# Editing a nanobody against a Domibacillus DUF4362 protein

The starting design was a nanobody (VHH) of 113 residues, set against the strands of a DUF4362 domain-containing protein from Domibacillus.

Target sequence: MNRGMVNVLCSLFFIAGCSNDNNVQSHNNNVGEVVNKHNDIQNLEALDTFIKRAKIKKEDTVNYIEYGIEGQRGVTTLTSKEDNIHVSSSVDKKFIEEYSCKDIAIDIENGSDNYVLKQCTGDFEGTRDIPLLTVSK

Starting nanobody: EVQLVESGGGVVQPGGSLRLSCVASRIITNLNFVAWYRQTPGNQRDWLATIFRGGSTNYADSVKGRFTVSRDNAKNTVYLQMNSLRPEDTALYYCRDGFLDYWGQGTLVTVSS

All structures and binding effects described here were predicted by computer, and none was measured. Numbering is sequential along each chain and follows no antibody scheme.

In the binder's CDR2 loop, Arg53 formed a salt bridge with target Glu66, while the backbones of Gly54, Gly55 and Ser56 hydrogen-bonded to target Glu97. In CDR3, Phe99 lay against target Glu66, Tyr67 and Gly68. Binder Phe33, Tyr37, Trp47 and Thr50 met a hydrophobic stretch of the target, Leu12 to Phe14. Each candidate was made from the working design, the best one found up to that point.

## G54H

Binder Gly54, whose backbone bonded to target Glu97, became histidine. Predicted affinity fell sharply, and the edit was dropped. No reliable binding pose emerged. Glycine takes little room and allows unusual backbone angles, and either property may have mattered here.

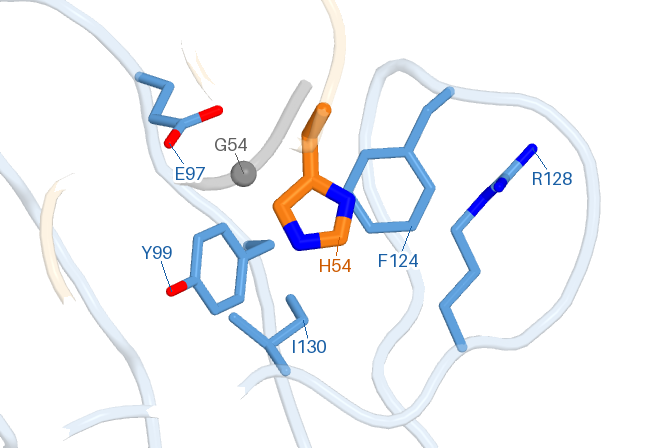
G54H, with the old residue in gray, the new side chain in orange, and target Glu97, Tyr99, Phe124, Arg128 and Ile130 in blue. Each close-up shows one of several predicted models, with close polar atoms joined by dashes; only those that persist from model to model count as bonds in the text.

## T29S/G55L

Binder Thr29, which grazed target Thr134, became serine, and Gly55, a backbone partner of target Glu97, became leucine. This candidate was a much poorer predicted binder. The pose moved, leaving Ser29 without a lasting contact. Leu55 lay against target Glu97, Tyr99 and Phe124 but lacked the backbone bond. Either edit could have been responsible.

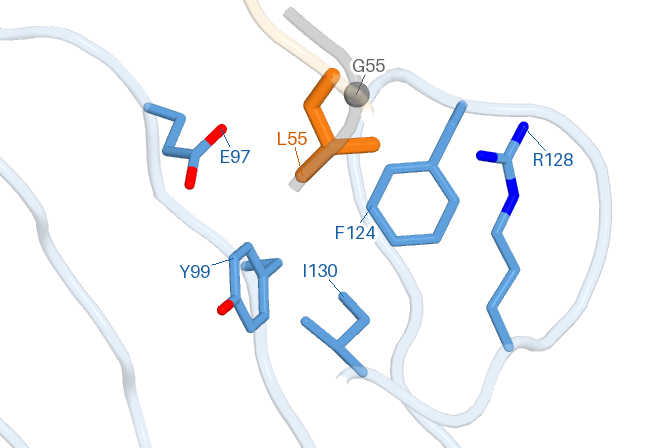
G55L beside target Glu97, Tyr99 and Phe124.

## S56R/L100Y

Arginine replaced binder Ser56, which bonded to target Glu97 through both backbone and side chain. Tyrosine replaced Leu100, which only brushed target Ile69. Computed binding went up, and this became the working design.

In an adjusted pose, Arg56 kept the backbone bond to Glu97 and added a hydrogen bond to the backbone of target Ile96. Tyr100 bonded to target Glu66, and binder Phe99 took over from Gly98 in pairing with the Ile69 backbone. A positive charge and a hydroxyl group plausibly suited this acidic surface, though their contributions could not be separated.

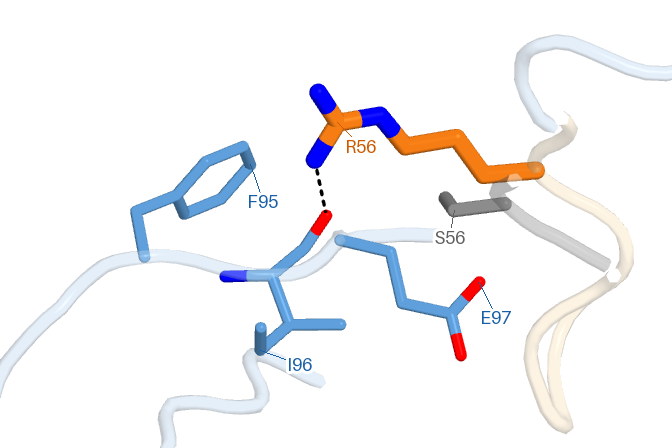
S56R beside target Phe95, Ile96 and Glu97.

## G98Q

Binder Gly98, now in marginal contact with target Gln72, became glutamine. Predicted affinity was essentially unchanged, and the edit was not kept. Gln98 found no consistent partner. Elsewhere, binder Phe33 gained contact with target Val91 and Ile96, while binder Asn32 lost a bond to target Glu66, changes that may have offset each other.

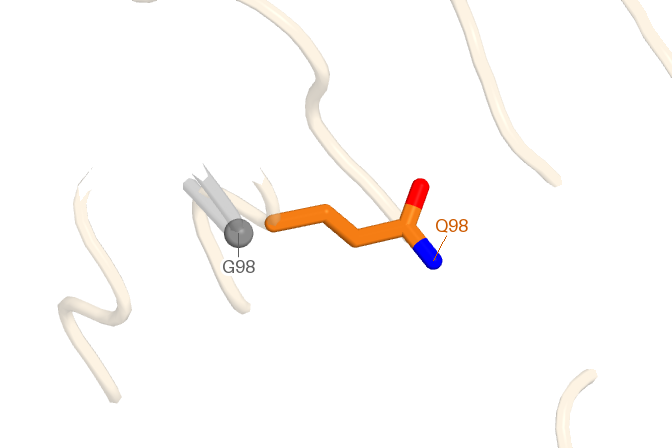
G98Q, with no target residue near enough to be drawn.

## G54P

Proline was placed at binder Gly54, a backbone partner of target Glu97. The modelled interaction got far weaker, and the nanobody could not be placed with confidence. Proline has no backbone NH to donate and restricts the chain's angles, so it probably disrupted the loop's hold on the glutamate.

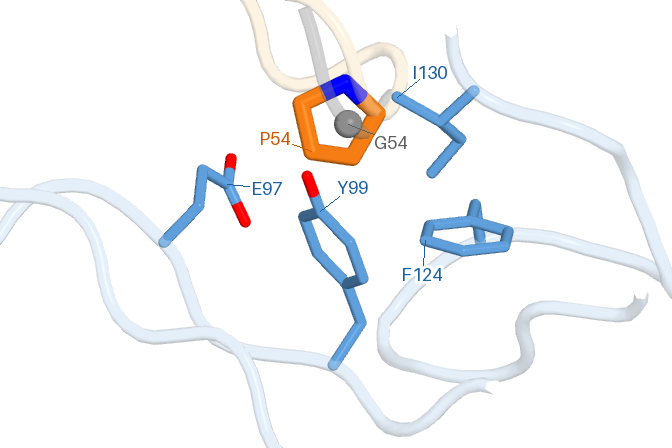
G54P near target Glu97, Tyr99, Phe124 and Ile130.

## F52R/R53K

Binder Phe52, which rested on target Ile96, became arginine. Arg53, which paired with target Glu66 and also contacted Glu97 and Ile130, became lysine. Computed binding went down steeply, with no dependable pose. A charge beside isoleucine could have been costly, as could lysine's shorter reach, but neither edit was tested alone.

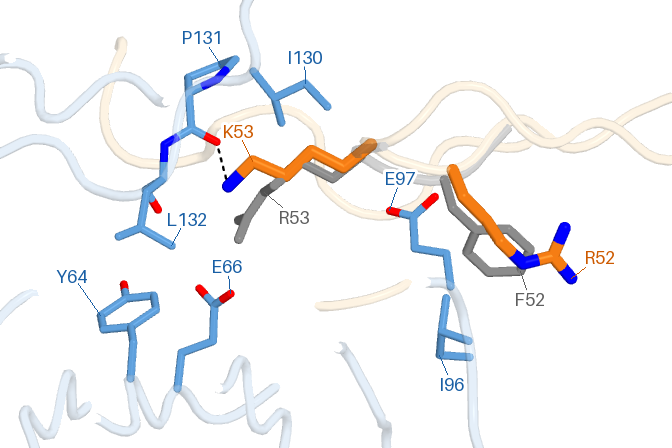
F52R/R53K with target Glu66, Ile96, Glu97 and Ile130.

## G54A/Y100T

Alanine replaced binder Gly54 beside target Glu97, and threonine replaced Tyr100, which bonded to target Glu66. Predicted affinity was lower. In a shifted pose, Ala54 made backbone bonds to target Glu97 and Arg128, but neighbouring Gly55 lost its bond to Glu97. Thr100 merely skimmed target Ile69. A disturbed CDR2 and the missing Glu66 bond were both possible causes.

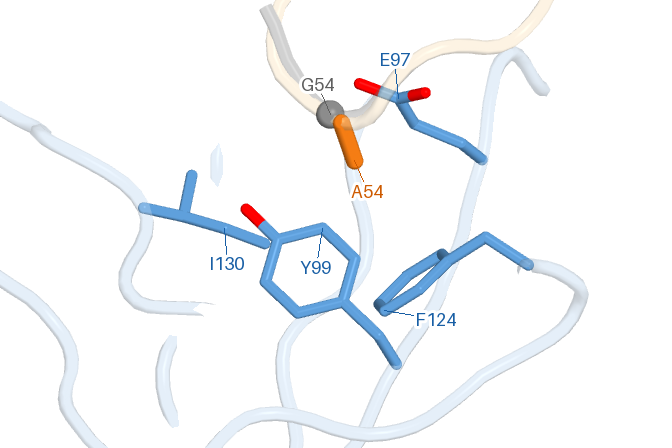
G54A near target Glu97 and Tyr99, with the old binder laid onto the new pose.

## R53D

Binder Arg53, the salt-bridge partner of target Glu66, became aspartate. The result was a far poorer predicted binder with no trustworthy pose. A short, negative side chain could not form that bridge and was probably repelled by target Glu66 and Glu97.

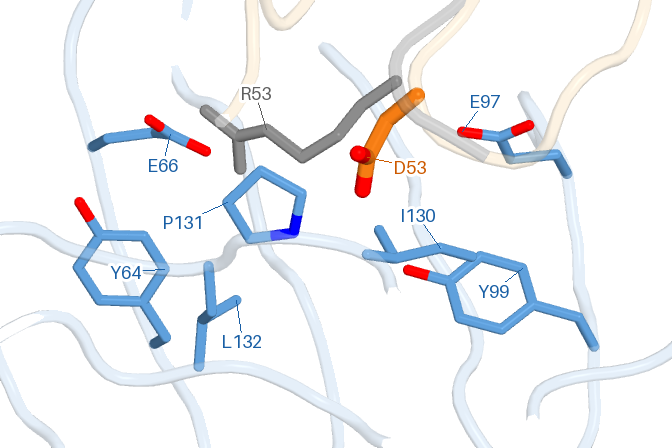
R53D laid onto the earlier design's pose, near target Glu66, Glu97 and Ile130.

## G54L/G98P

Binder Gly54, bonded to target Glu97, became leucine, while Gly98, at the edge of target Gln72, became proline. Predicted affinity fell a long way, and the pose was uncertain. Crowding at position 54 would fit the earlier candidates, although proline might also have distorted CDR3.

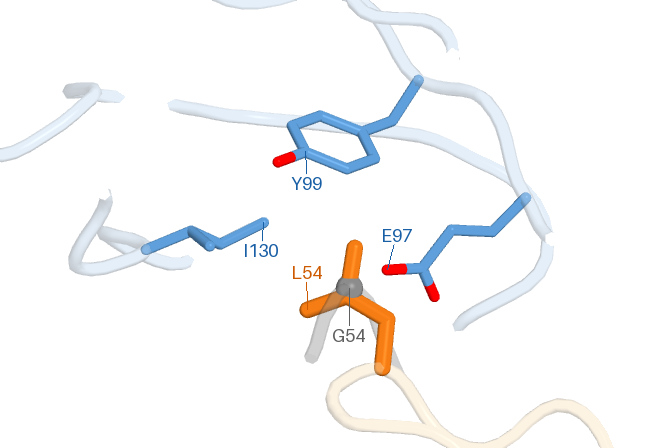
G54L beside target Glu97, Tyr99 and Ile130.

## D101T

Threonine replaced binder Asp101, which leaned on target Ile69. Computed binding stayed about level, so aspartate remained. Thr101 hardly reached Ile69, but binder Tyr102 now did, and binder Arg96 gained a salt bridge with target Glu70. Binder Asn73 lost its bond to the backbone of target Asp129. Gains and losses apparently balanced.

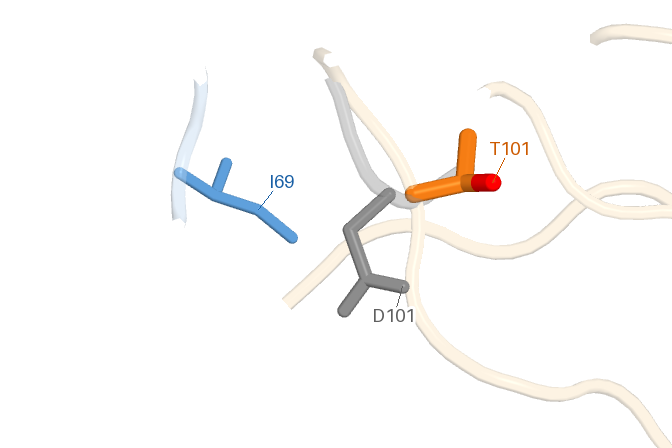
D101T beside target Ile69.

## F33A

Binder Phe33, which had no persistent target contact in the working design, was trimmed to alanine. Predicted affinity rose, and the edit was carried forward. Ala33 had no regular partner either, and binder Asn32 lost its bond to target Glu66, so the contacts did not explain the gain.

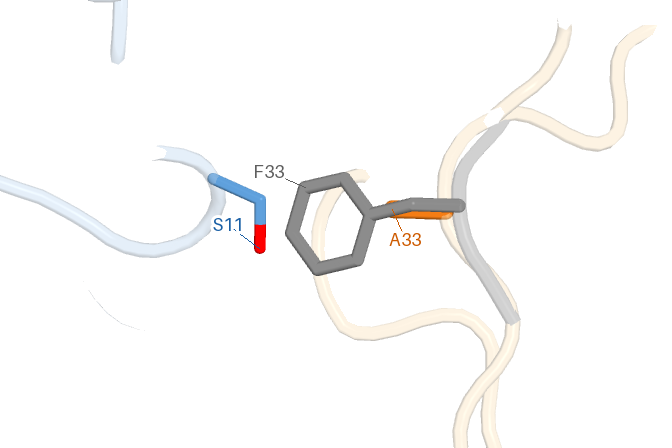
F33A near target Ser11, with the old binder laid onto the new pose.

## T29S

Binder Thr29, by now resting on target Thr134, was changed to serine on its own. The modelled interaction became much weaker. The pose shifted, and Ser29 only grazed target Asn39 and Thr134. Threonine's extra methyl group may have helped seat CDR1. This also meant that the earlier T29S/G55L result could not simply be blamed on leucine.

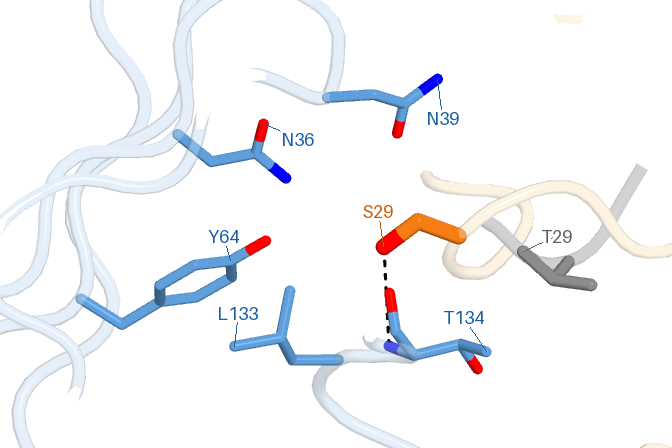
T29S near target Asn39, Leu133 and Thr134.

## F99L/Y100T

Binder Phe99 covered target Glu66, Tyr67, Gly68, Gln72, Gly74 and Val91 and paired with the Ile69 backbone. It became leucine, while Tyr100, bonded to Glu66, became threonine. Computed binding went down heavily. The nanobody moved, both new residues made only glancing contacts, and their predecessors' hydrogen bonds were gone. A surface containing glycines leaves backbone exposed and may suit a flat ring, though losing tyrosine could also have contributed.

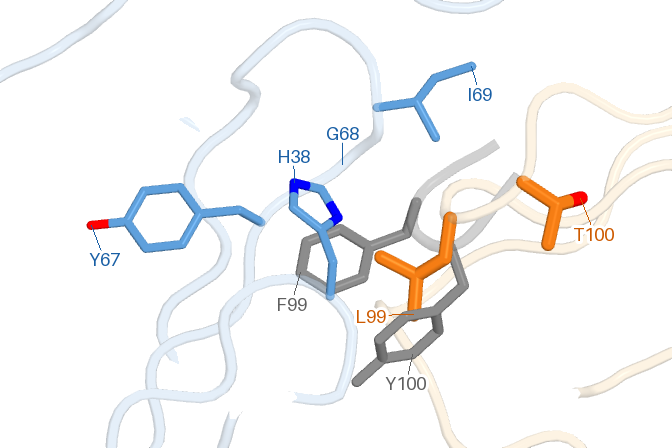
F99L/Y100T near target His38, Tyr67, Gly68 and Ile69, with the old binder laid onto the new pose.

## G98V

Valine replaced binder Gly98, which lightly touched target Ile69 and Gln72. Predicted affinity was much lower. Val98 made the same faint contacts, but the pose changed. Since glutamine had been tolerated, size alone was an unlikely cause. Valine's branching next to the backbone may have strained the loop.

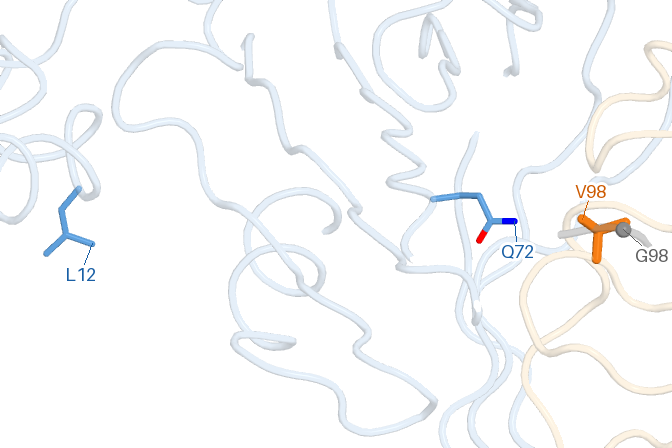
G98V near target Leu12 and Gln72.

## G54R

Binder Gly54, still bonded to target Glu97, became arginine. The modelled interaction weakened greatly, and no convincing pose was found. A charge complementary to the glutamate apparently could not make up for losing glycine's compactness or flexibility.

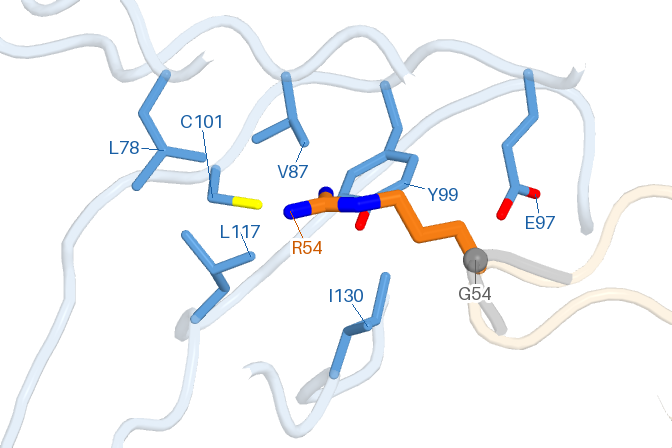
G54R laid onto the earlier design's pose, among target Glu97, Tyr99, Leu117 and Ile130.

## N32Y/G55F

Binder Asn32, in slight contact with target Glu66, became tyrosine, and Gly55, bonded to target Glu97, became phenylalanine. This candidate was a better predicted binder and became the working design.

With a shift in pose, Tyr32 settled against target Glu66 and Val91. Phe55 kept the backbone bond and reached target Phe124, Arg128 and Ile130, although binder Arg53 lost its own backbone bond to Glu97. The added aromatic packing probably helped, but neither ring could be credited alone.

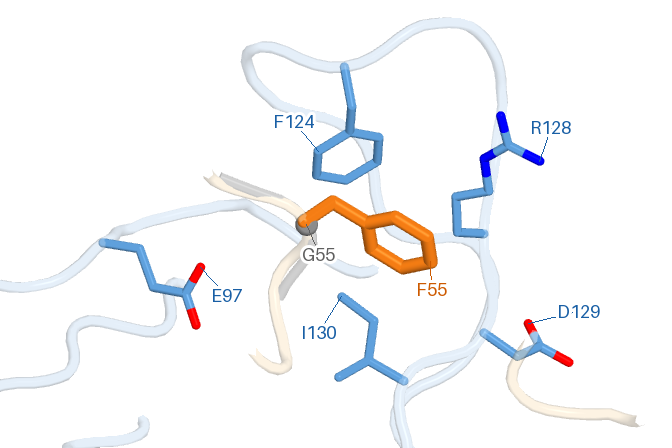
G55F with target Glu97, Phe124, Arg128 and Ile130.

## F99S/Y100M

Serine replaced binder Phe99 on the patch around target Gly68, and methionine replaced Tyr100, the partner of target Glu66. Predicted affinity fell markedly. In the altered pose, Ser99 touched only target Val91, while Met100 contacted Val91 and bonded through its backbone to target Gln72. These contacts seemed a poor exchange for the ring's broad coverage and the bonds to Ile69 and Glu66.

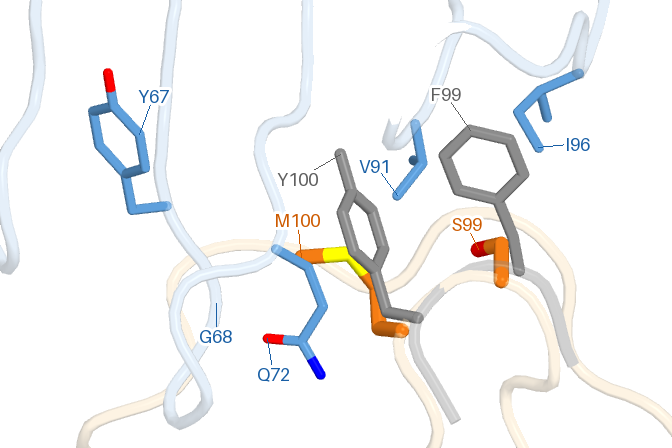
F99S/Y100M near target Gly68, Gln72 and Val91, with the old binder laid onto the new pose.

## F55L/F99W

Binder Phe55, lying against target Phe124, Arg128 and Ile130, became leucine. Phe99, on the patch around target Gly68, became tryptophan. Computed binding went far down.

Trp99 kept the old contacts, reached target Phe13 and bonded to the backbone of target Tyr67. However, the pose shifted, neither Leu55 nor binder Arg53 packed against Ile130, and binder Asn73 lost its bond to target Asp129. The smaller leucine, the bulkier tryptophan or both may have unseated the nanobody. Extra contacts at one position did not ensure a stronger modelled interaction.

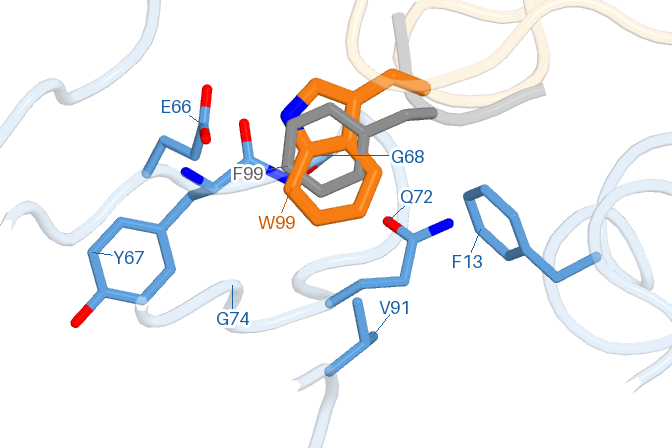
F99W among target Phe13, Tyr67, Gly68 and Val91, with the old binder laid onto the new pose.

## The final design: N32Y/F33A/G55F/S56R/L100Y

The best design came from the N32Y/G55F candidate, which also carried S56R/L100Y and F33A. Its predicted affinity was far higher than that of the starting design, and its interface was modelled with confidence.

Final nanobody: EVQLVESGGGVVQPGGSLRLSCVASRIITNLYAVAWYRQTPGNQRDWLATIFRGFRTNYADSVKGRFTVSRDNAKNTVYLQMNSLRPEDTALYYCRDGFYDYWGQGTLVTVSS

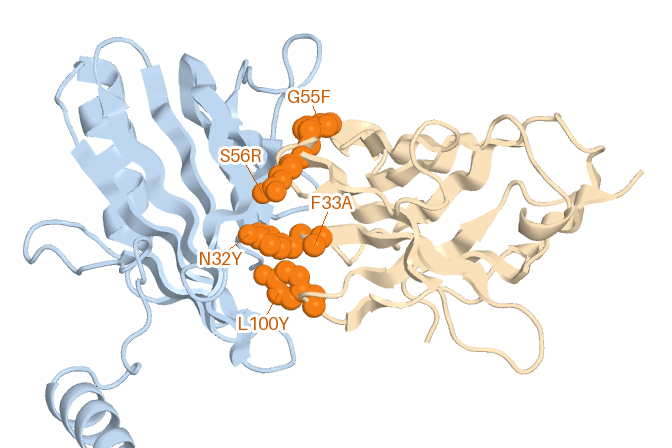
The whole final complex, with the target in pale blue, the binder in pale orange and the side chains that differ from the start as orange spheres.

## What this target wants from a binder

The predictions favored a CDR2 whose backbone at positions 54 to 56 bonded to target Glu97, with glycine at 54. Around that anchor, binder Phe52 covered target Ile96, and Arg53 supplied a long, positive partner for target Glu66. Phenylalanine at 55 and arginine at 56 belonged to favorable pairs of edits.

In CDR3, they favored Phe99 over the patch around target Gly68, with Tyr100 bonding to Glu66, although these positions were only edited in pairs. In CDR1, they favored threonine at 29, a small alanine at 33 and, as part of a pair, tyrosine at 32.

The clearest things to avoid were replacing binder Gly54, making position 53 acidic, shortening Thr29 to serine and putting valine at 98. Every candidate that replaced Phe99 was also a much poorer predicted binder, whereas glutamine at 98 and threonine at 101 made little difference.